# Side-chain preferences of an antibody Fv directed at a DUF6508 protein

The target is a DUF6508 domain-containing protein from *Methanobrevibacter* sp.: MKSKEELKIILDDFIQYKDYFENPPEEAYLVDDWDYSECKEAREIEHLLYKYDVLDTKYYPKIEVMKRKYHKSEAVDFSREKLSLEEVFAVLIWLHREERHCGGCFLRAIENRTFYNLLSRLEEIRNEL

The starting binder is an antibody Fv with these variable domains: VH: DVQLQESGPGLVKPSQSLSLTCSVTGYSGKTKYAVNWIRQFPGNKLEWMGYISYDGDTYYNPSLKNRVSITRDTSKNQFFLKLNSVTAEDTARYYCTRRYRLNMYWGQGTLVTVSA VL: DIVMTQSQKFMSTSVGDRVSITCKASQNIYMYLAWYQQKPGQSPKLLIYSASFRATGVPDRFTGSGSGTDFTLTINNMKSEDLADYFCQQIESKPRTFGAGTKLELK

Predicted starting complex, target first:
């Protein structure tokens, strides 16, 4: 189990991108291979998931439970809910895996404020530690 | 809002070239972007002709047998299609399109008739 | 080239129905599929990208599904304004090929 200080450091690394996704610049929407995002900041969030070894979670069963819990059919819609820390990471992991599979998930998460909402929720959790 | 408009001659003689312009308005950003050219034949069949990427690299449909070129003037937000050695089979409505955020913007299209 | 087949050229339907339009790719295109709606006298309009994601402003009665080679556009609670031509397009490889289209008509 990570200490509160270790967790604060981890969360601060993710939270640094919150303001970028609040009002994304036009570069955030750059695509070349149709829907594959060229947004570096979204890719940095992916790198943080690897850095802190959070990609080794069983996110898919958790996403299915969350669909029933929140009465939502799409994982991106969870970002408007008061998610637990584990739930925030499940959605982030789902986004990165879907982007690798089909493209378009990052573009959608940037435009619909999904990244902003998830990172804002991480900040709320961080501030209660 | 982003808008695209195609313009050019509506009538072209066989063996000549058609040249079309796509003018993009409603976008004041400095980030370059890709534009596709798509045509629709009588009978509604759609054909992707090619695109110019945000870097300026071009990709063309091999079915056009190297008759096509796409260029741009980014300072004017204009994109150009040239199709050489046209025949009656090139009679179609020509569209330019741009992917922007979660949408794809199409011009209204311009009809080009190839006839003697 | 990847051939996109919409086996039904015409489909008869009624207001309120659930309608399913199919599209088959000649090889695996994963989820790189778009659906377009074209009404008479208008340019095509993007409905669905990446097989299942709705474009901005598209009503939620339009849903896309499928992956690999078999794809479906479903219209739940069909409305008169949904009478149009529907095209699929693969975007996995160049050239970006289209299906021949499916026209929805009233019974």
């Amino acid at each position: 189990m990570k200490s509160k200080e270790e967790l604060k450091i981890i969360l601060d690394d993710f939270i640094q991108y919150k303001d970028y996704f609040e009002n994304p610049p036009e570069e955030a929407y750059l695509v070349d291979d149709w829907d594959y995002s060229e947004c570096k900041e979204a890719r940095e969030i992916e790198h943080l998931l690897y850095k802190y070894d959070v990609l080794d979670t069983k996110y898919y069963p958790k996403i299915e439970v969350m669909k029933r819990k929140y009465h939502k059919s799409e994982a991106v819609d969870f970002s408007r809910e008061k998610l637990s820390l584990e739930e925030v990471f499940a959605v982030l992991i789902w986004l990165h895996r879907e982007e690798r599979h089909c493209g378009g998930c990052f573009l959608r998460a940037i435009e619909n404020r999904t990244f902003y909402n998830l990172l804002s929720r991480l900040e709320e959790i961080r501030n209660e530690l | 809002d982003v808008q695209l408009q195609e313009s050019g001659p509506g009538l072209v003689k066989p063996s000549q070239s058609l040249s079309l312009t796509c003018s993009v308005t409603g976008y004041s950003g400095k980030t370059k972007y890709a534009v596709n050219w798509i045509r629709q034949f009588p009978g509604n069949k759609l054909e992707w002709m090619g695109y110019i990427s945000y870097d300026g690299d071009t990709y063309y449909n091999p079915s056009l047998k190297n008759r096509v070129s796409i260029t741009r003037d980014t300072s004017k937000n204009q994109f150009f299609l040239k199709l050489n050695s046209v025949t009656a089979e090139d009679t179609a409505r020509y569209y330019c399109t741009r992917r922007y955020r979660l949408n794809m913007y199409w011009g209204q299209g311009t009809l080009v008739t190839v006839s003697a | 080239d990847i051939v996109m087949t919409q086996s039904q050229k015409f489909m008869s339907t009624s207001v309120g129905d659930r309608v399913s339009i199919t599209c088959k790719a000649s090889q695996n295109i994963y989820m790189y599929l778009a659906w377009y709606q074209q009404k008479p006298g208008q340019s095509p309009k993007l409905l669905i990208y990446s097989a299942s994601f709705r474009a901005t402003g598209v009503p939620d009665r339009f849903t896309g599904s499928g992956s690999g080679t078999d794809f479906t556009l479903t219209i739940n609670n069909m409305k008169s304004e949904d009478l149009a031509d529907y095209f699929c397009q693969q975007i996995e490889s160049k050239p970006r090929t289209f299906g021949a289209g499916t026209k929805l008509e009233l019974k």

Heavy- and light-chain residues carry the prefixes H: and L:, and residues without a prefix belong to the target. Numbering is sequential along each chain and follows no antibody scheme. All structures and changes in binding described here are computational predictions, not experimental observations.

The site has two main parts. One runs from Glu26 to Glu38 and includes an acidic loop in which Asp32, Asp33 and Asp35 surround Trp34. The other runs through Cys102 and a pair of glycines into a helix bearing Leu107, Arg108 and Glu111. Each variant is compared with its parent, the best design up to that point.

## Polar contacts with Asp33 and Glu26

The first variant has leucine in place of L:Arg96, in CDR-L3, and predicted binding is greatly reduced. In the parent, the arginine forms a salt bridge with Asp33. The variant cannot be placed reliably on the target, so its contacts are unknown, but leucine offers neither a charge nor a side-chain hydrogen bond, and Asp33 probably loses its partner.

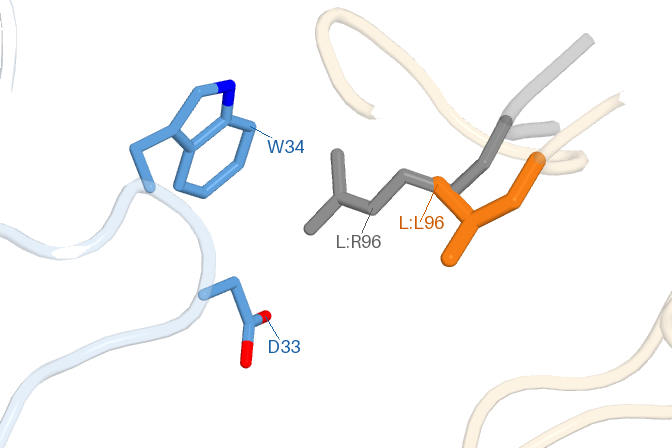
Leucine in place of L:Arg96, with the old side chain in gray, the new one in orange, and target residues Asp33 and Trp34 in blue. In every panel, a dashed line is a polar contact in that particular model; the text counts only contacts that most of the models share.

With phenylalanine in place of H:Tyr100, in CDR-H3, the modelled interaction gets weaker. The tyrosine lies against Glu26 and hydrogen-bonds to it. The new ring's position is uncertain, but the mutation removes only the hydroxyl, which suggests that the hydrogen bond matters.

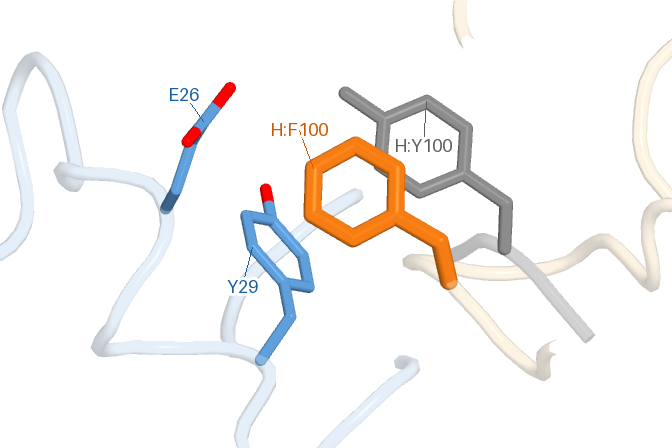
Phenylalanine in place of H:Tyr100, shown with Glu26 and Tyr29.

## Around Asp32 and Trp34

A variant with tryptophan in place of H:Ser53, in CDR-H2, underperforms in silico. The serine only grazes Asp32, and no dependable geometry emerges for its replacement. A bulky indole may be hard to accommodate beside the acidic loop.

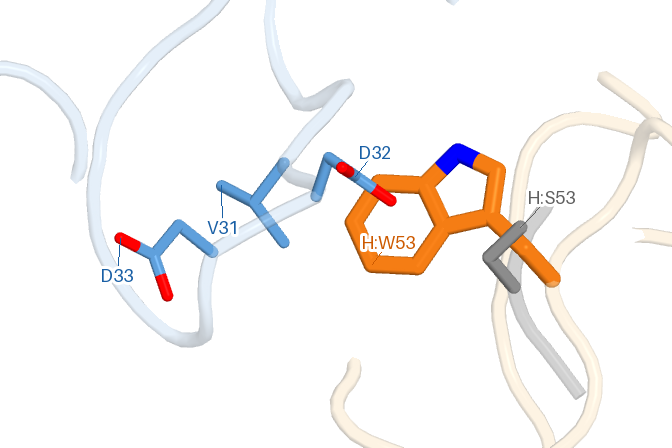
Tryptophan in place of H:Ser53, superimposed on the parent's pose beside Val31, Asp32 and Asp33.

The next variant combines phenylalanine in place of H:Tyr51 with valine in place of L:Ile91, and predicted binding is reduced. In the parent, the CDR-H2 tyrosine makes marginal contact with Asp32, while the CDR-L3 isoleucine rests against Trp34. Losing a hydroxyl near the aspartates or shortening the side chain beside the indole could each be costly. The variant's pose is unresolved, and neither mutation can be blamed individually.

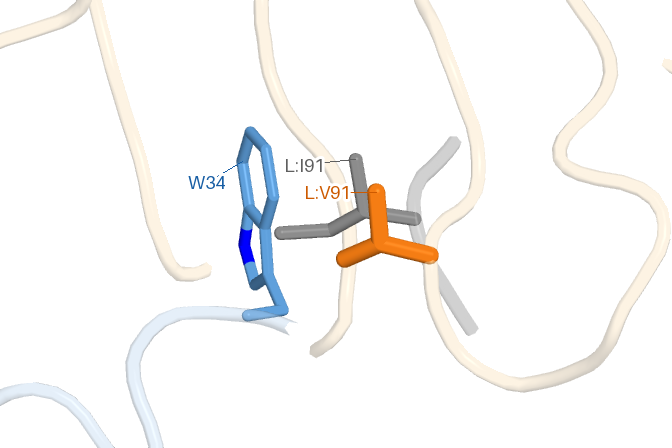
Valine in place of L:Ile91, shown with Trp34.

## The light chain at Cys102

Isoleucine in place of L:Phe53, in CDR-L2, weakens the modelled interaction. The phenyl ring covers Cys102, Gly104, Cys105 and Arg108. Isoleucine's contacts cannot be assigned with confidence, but a smaller, branched side chain plausibly covers the exposed backbone of this turn less well than a flat ring.

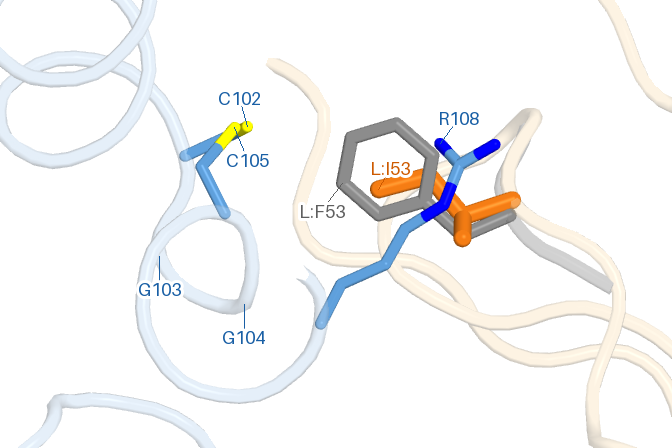
Isoleucine in place of L:Phe53, overlaid on the parent's pose with Cys102 to Cys105 and Arg108.

With tryptophan in place of L:Tyr32, in CDR-L1, predicted binding falls sharply. The tyrosine sits against Cys102, whereas the variant has no well-defined arrangement on the target. The larger, rigid ring system may crowd this part of the interface. The starting design remains the parent.

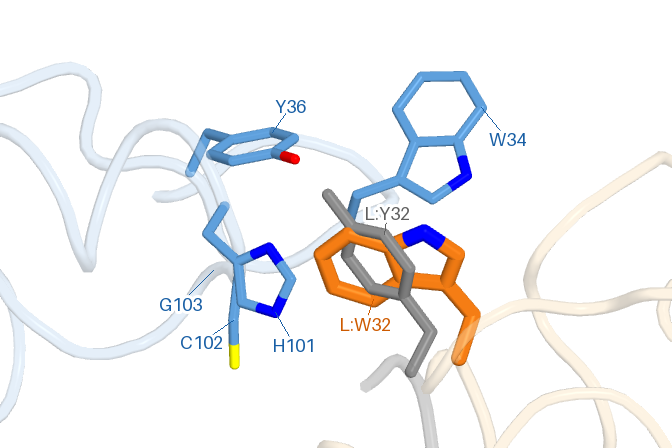
Tryptophan in place of L:Tyr32, shown with Trp34, Tyr36 and His101 to Gly103.

A variant carrying lysine in place of L:Met31 and histidine in place of L:Glu92 outperforms the parent in silico. In CDR-L1, the methionine touches His101 and Cys102; the lysine keeps the Cys102 contact and adds a salt bridge to Glu98. Neither residue at L:92, in CDR-L3, holds a steady contact at this stage, although removing a negative charge may help against so acidic a site.

Elsewhere, H:Asn36 gains a hydrogen bond to Asp33, H:Tyr51 and the backbone of H:Tyr54 gain bonds to Asp32, and H:Arg99 loses its salt bridge with Asp35. The Glu98 pairing is an attractive explanation, but the effects of the two mutations cannot be separated. Both are carried forward.

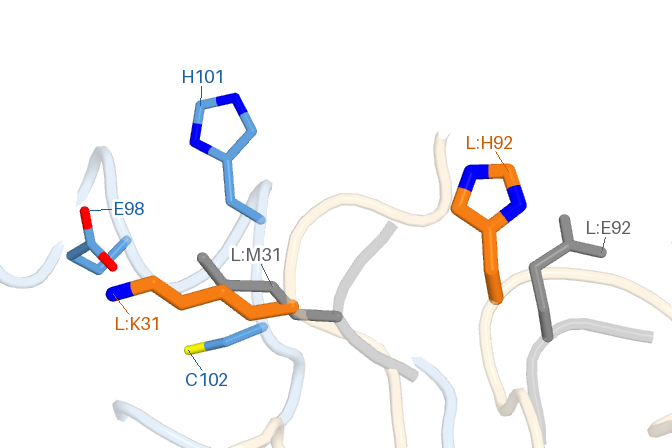
Lysine in place of L:Met31 and histidine in place of L:Glu92, shown with Glu98, His101 and Cys102.

## The loop from Trp34 to Tyr36

Arginine in place of H:Met104, in CDR-H3, improves predicted binding. The methionine's contact with Trp34 gives way to a salt bridge with Asp35, and H:Arg99 regains its own bridge to that aspartate. H:Tyr51 shifts its hydrogen bond from Asp32 to Asp33, while H:Asn36 loses its bond to Asp33 and H:Thr31 its contact with Glu27. Pairing Asp35 with two arginines appears to outweigh these losses, and the variant becomes the parent.

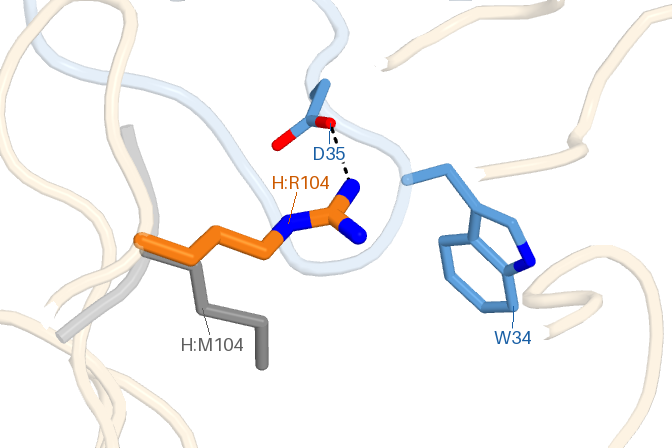
Arginine in place of H:Met104, shown with Trp34 and Asp35.

With lysine in place of L:Tyr32, the modelled interaction gets stronger. In the current parent, the tyrosine contacts Trp34 and Cys102 and hydrogen-bonds to Tyr36. The lysine lies against Tyr36 and Cys102 without forming a salt bridge, while H:Tyr27 loses contact with Glu26 and H:Tyr54 loses a hydrogen bond to Glu38. These contacts alone do not explain the gain. A slender, positive side chain may suit a confined spot on an acidic surface, which would also fit the earlier result with tryptophan. The lysine is retained.

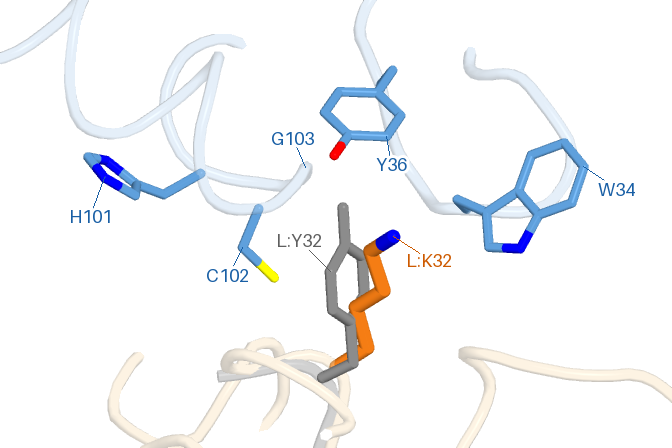
Lysine in place of L:Tyr32, shown with Trp34, Tyr36 and His101 to Gly103.

Tyrosine in place of L:His92 reduces predicted binding. The histidine now hydrogen-bonds to Trp34 through its own backbone, whereas tyrosine scarcely reaches that residue. The neighboring backbone bond from L:Ile91 to Trp34 also disappears, and L:Lys32 exchanges its packing against Cys102 for a bond to that residue's backbone. The side chain at L:92 may therefore act indirectly, by shaping CDR-L3.

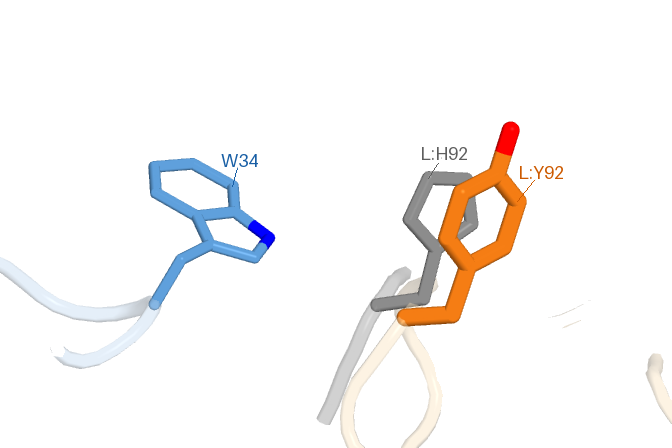
Tyrosine in place of L:His92, shown with Trp34.

## The edge of CDR-L2

A variant with phenylalanine in place of L:Ser52 underperforms in silico. Both residues merely brush Glu74, so the local contacts offer no explanation. Farther away, H:Arg99 loses its packing against Asp35 and Leu107, and L:Lys32 against Tyr36, perhaps because the added bulk shifts how the Fv sits.

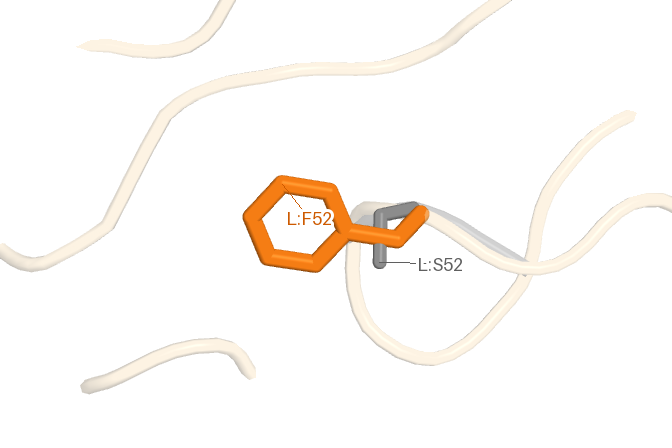
Phenylalanine in place of L:Ser52, with no target residue near enough to be drawn.

## The heavy chain at Tyr29 and Leu30

With leucine in place of H:Arg101, in CDR-H3, the modelled interaction gets much weaker. The arginine lies against Tyr29 and Glu111 and forms salt bridges to both Glu26 and Glu111, linking the two parts of the site. Leucine keeps only the Tyr29 contact. Although H:Tyr27 returns to Glu26, H:Arg104 loses its bridge to Asp35 and H:Arg99 its packing against Asp35 and Leu107. The long, charged side chain seems to anchor much of CDR-H3.

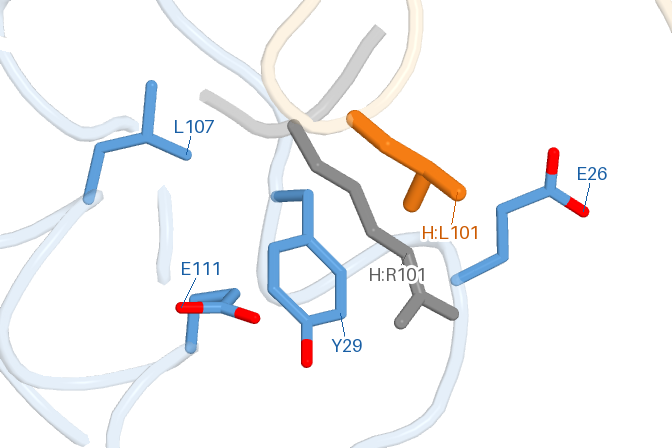
Leucine in place of H:Arg101, shown with Glu26, Tyr29, Leu107 and Glu111.

Histidine in place of H:Tyr54, in CDR-H2, leaves predicted binding essentially unchanged. Both rings rest against Leu30, and histidine adds a hydrogen bond to Glu38. That bond brings no evident benefit, possibly because it only replaces bonds to water. The parent keeps its tyrosine.

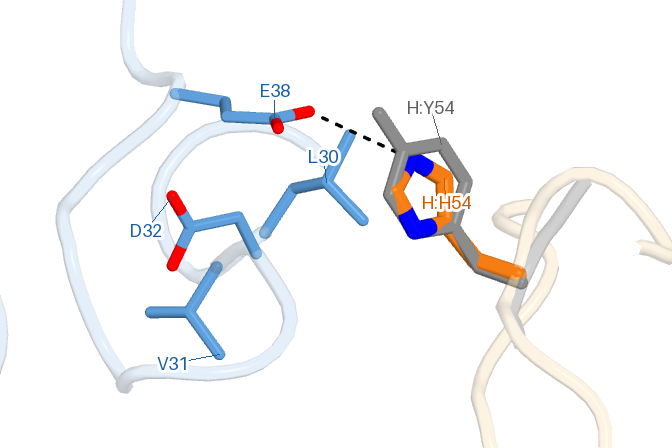
Histidine in place of H:Tyr54, shown with Leu30, Val31, Asp32 and Glu38.

## The light chain near Trp34 and Glu74

Valine in place of L:His92 weakens the modelled interaction. As with tyrosine, the backbone bonds from L:91 and L:92 to Trp34 are both lost, and the new residue makes only glancing contact. L:Ile91 also stops packing against the indole. A new bond from L:Lys32 to the Trp34 backbone and a contact between L:Ser50 and Cys102 apparently do not compensate. Since a larger and a smaller residue disrupt the same bonds, histidine's shape or polarity probably matters more than size alone.

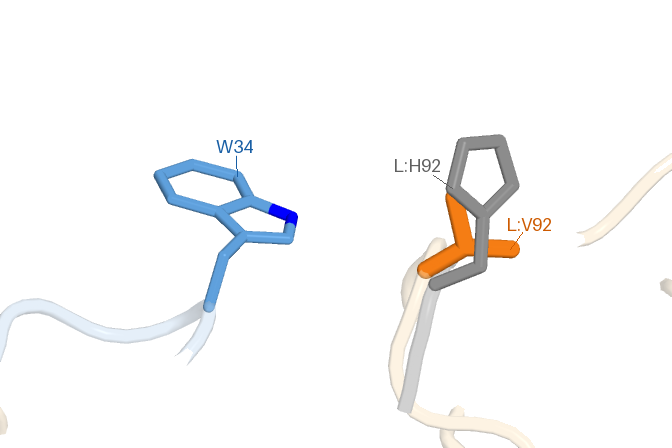
Valine in place of L:His92, shown with Trp34.

With alanine in place of L:Ser52, predicted binding is about the same. The faint contact with Glu74 lapses, as does that between L:Lys32 and Tyr36. Taken with the phenylalanine variant, this suggests that the hydroxyl is dispensable but bulk is unwelcome. The mutation is not carried forward.

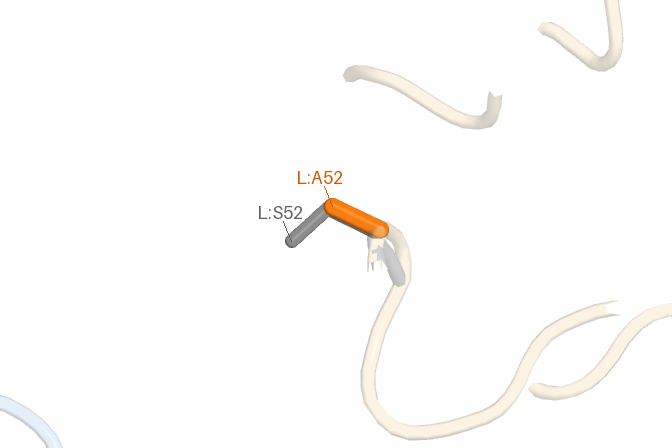
Alanine in place of L:Ser52, with no target residue close enough to appear.

## The interface as a whole

The best design has lysine in place of both L:Met31 and L:Tyr32, histidine in place of L:Glu92, and arginine in place of H:Met104. Its predicted binding is greatly improved over the start, and its interface is modelled with moderate confidence.

Its sequences are: VH: DVQLQESGPGLVKPSQSLSLTCSVTGYSGKTKYAVNWIRQFPGNKLEWMGYISYDGDTYYNPSLKNRVSITRDTSKNQFFLKLNSVTAEDTARYYCTRRYRLNRYWGQGTLVTVSA VL: DIVMTQSQKFMSTSVGDRVSITCKASQNIYKKLAWYQQKPGQSPKLLIYSASFRATGVPDRFTGSGSGTDFTLTINNMKSEDLADYFCQQIHSKPRTFGAGTKLELK

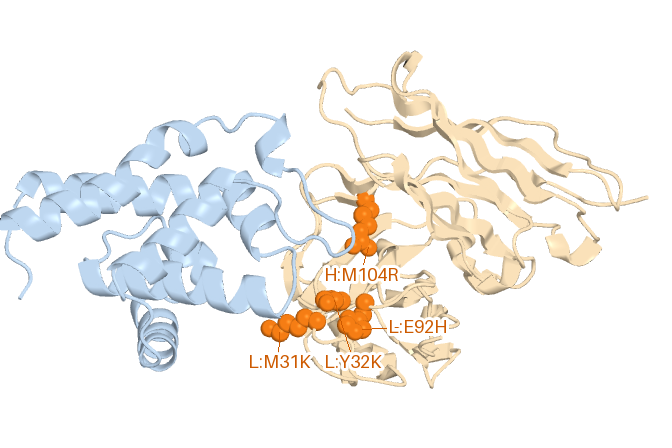
The final complex, with the target in pale blue, the binder in pale orange, and side chains that differ from the start as orange spheres.

The predictions favor long, positive side chains facing the target's carboxylates: H:Arg101 between Glu26 and Glu111, H:Arg99 and H:Arg104 at Asp35, and L:Arg96 at Asp33, whose backbone it bonds to in the final model. L:Lys31 at Glu98 fits this pattern, although it is never tested alone. Lysine is also preferred to the aromatic residues tried at L:32.

Around these charges, the predictions favor a hydroxyl-bearing ring at H:100 for Glu26, a flat ring at L:53 over Gly104, Cys105 and Arg108, and histidine at L:92, where the CDR-L3 backbone engages Trp34. H:Tyr51 and L:Ile91 are best kept, judging from their joint replacement. H:Leu102 supplies packing against the helix, though no alternative is tested. There is some latitude at H:54, which accepts tyrosine or histidine, and at L:52, which accepts serine or alanine.

The changes to avoid, on this computed evidence, are large rings at H:53 and L:52 and, above all, tryptophan at L:32 or leucine in place of either H:Arg101 or L:Arg96.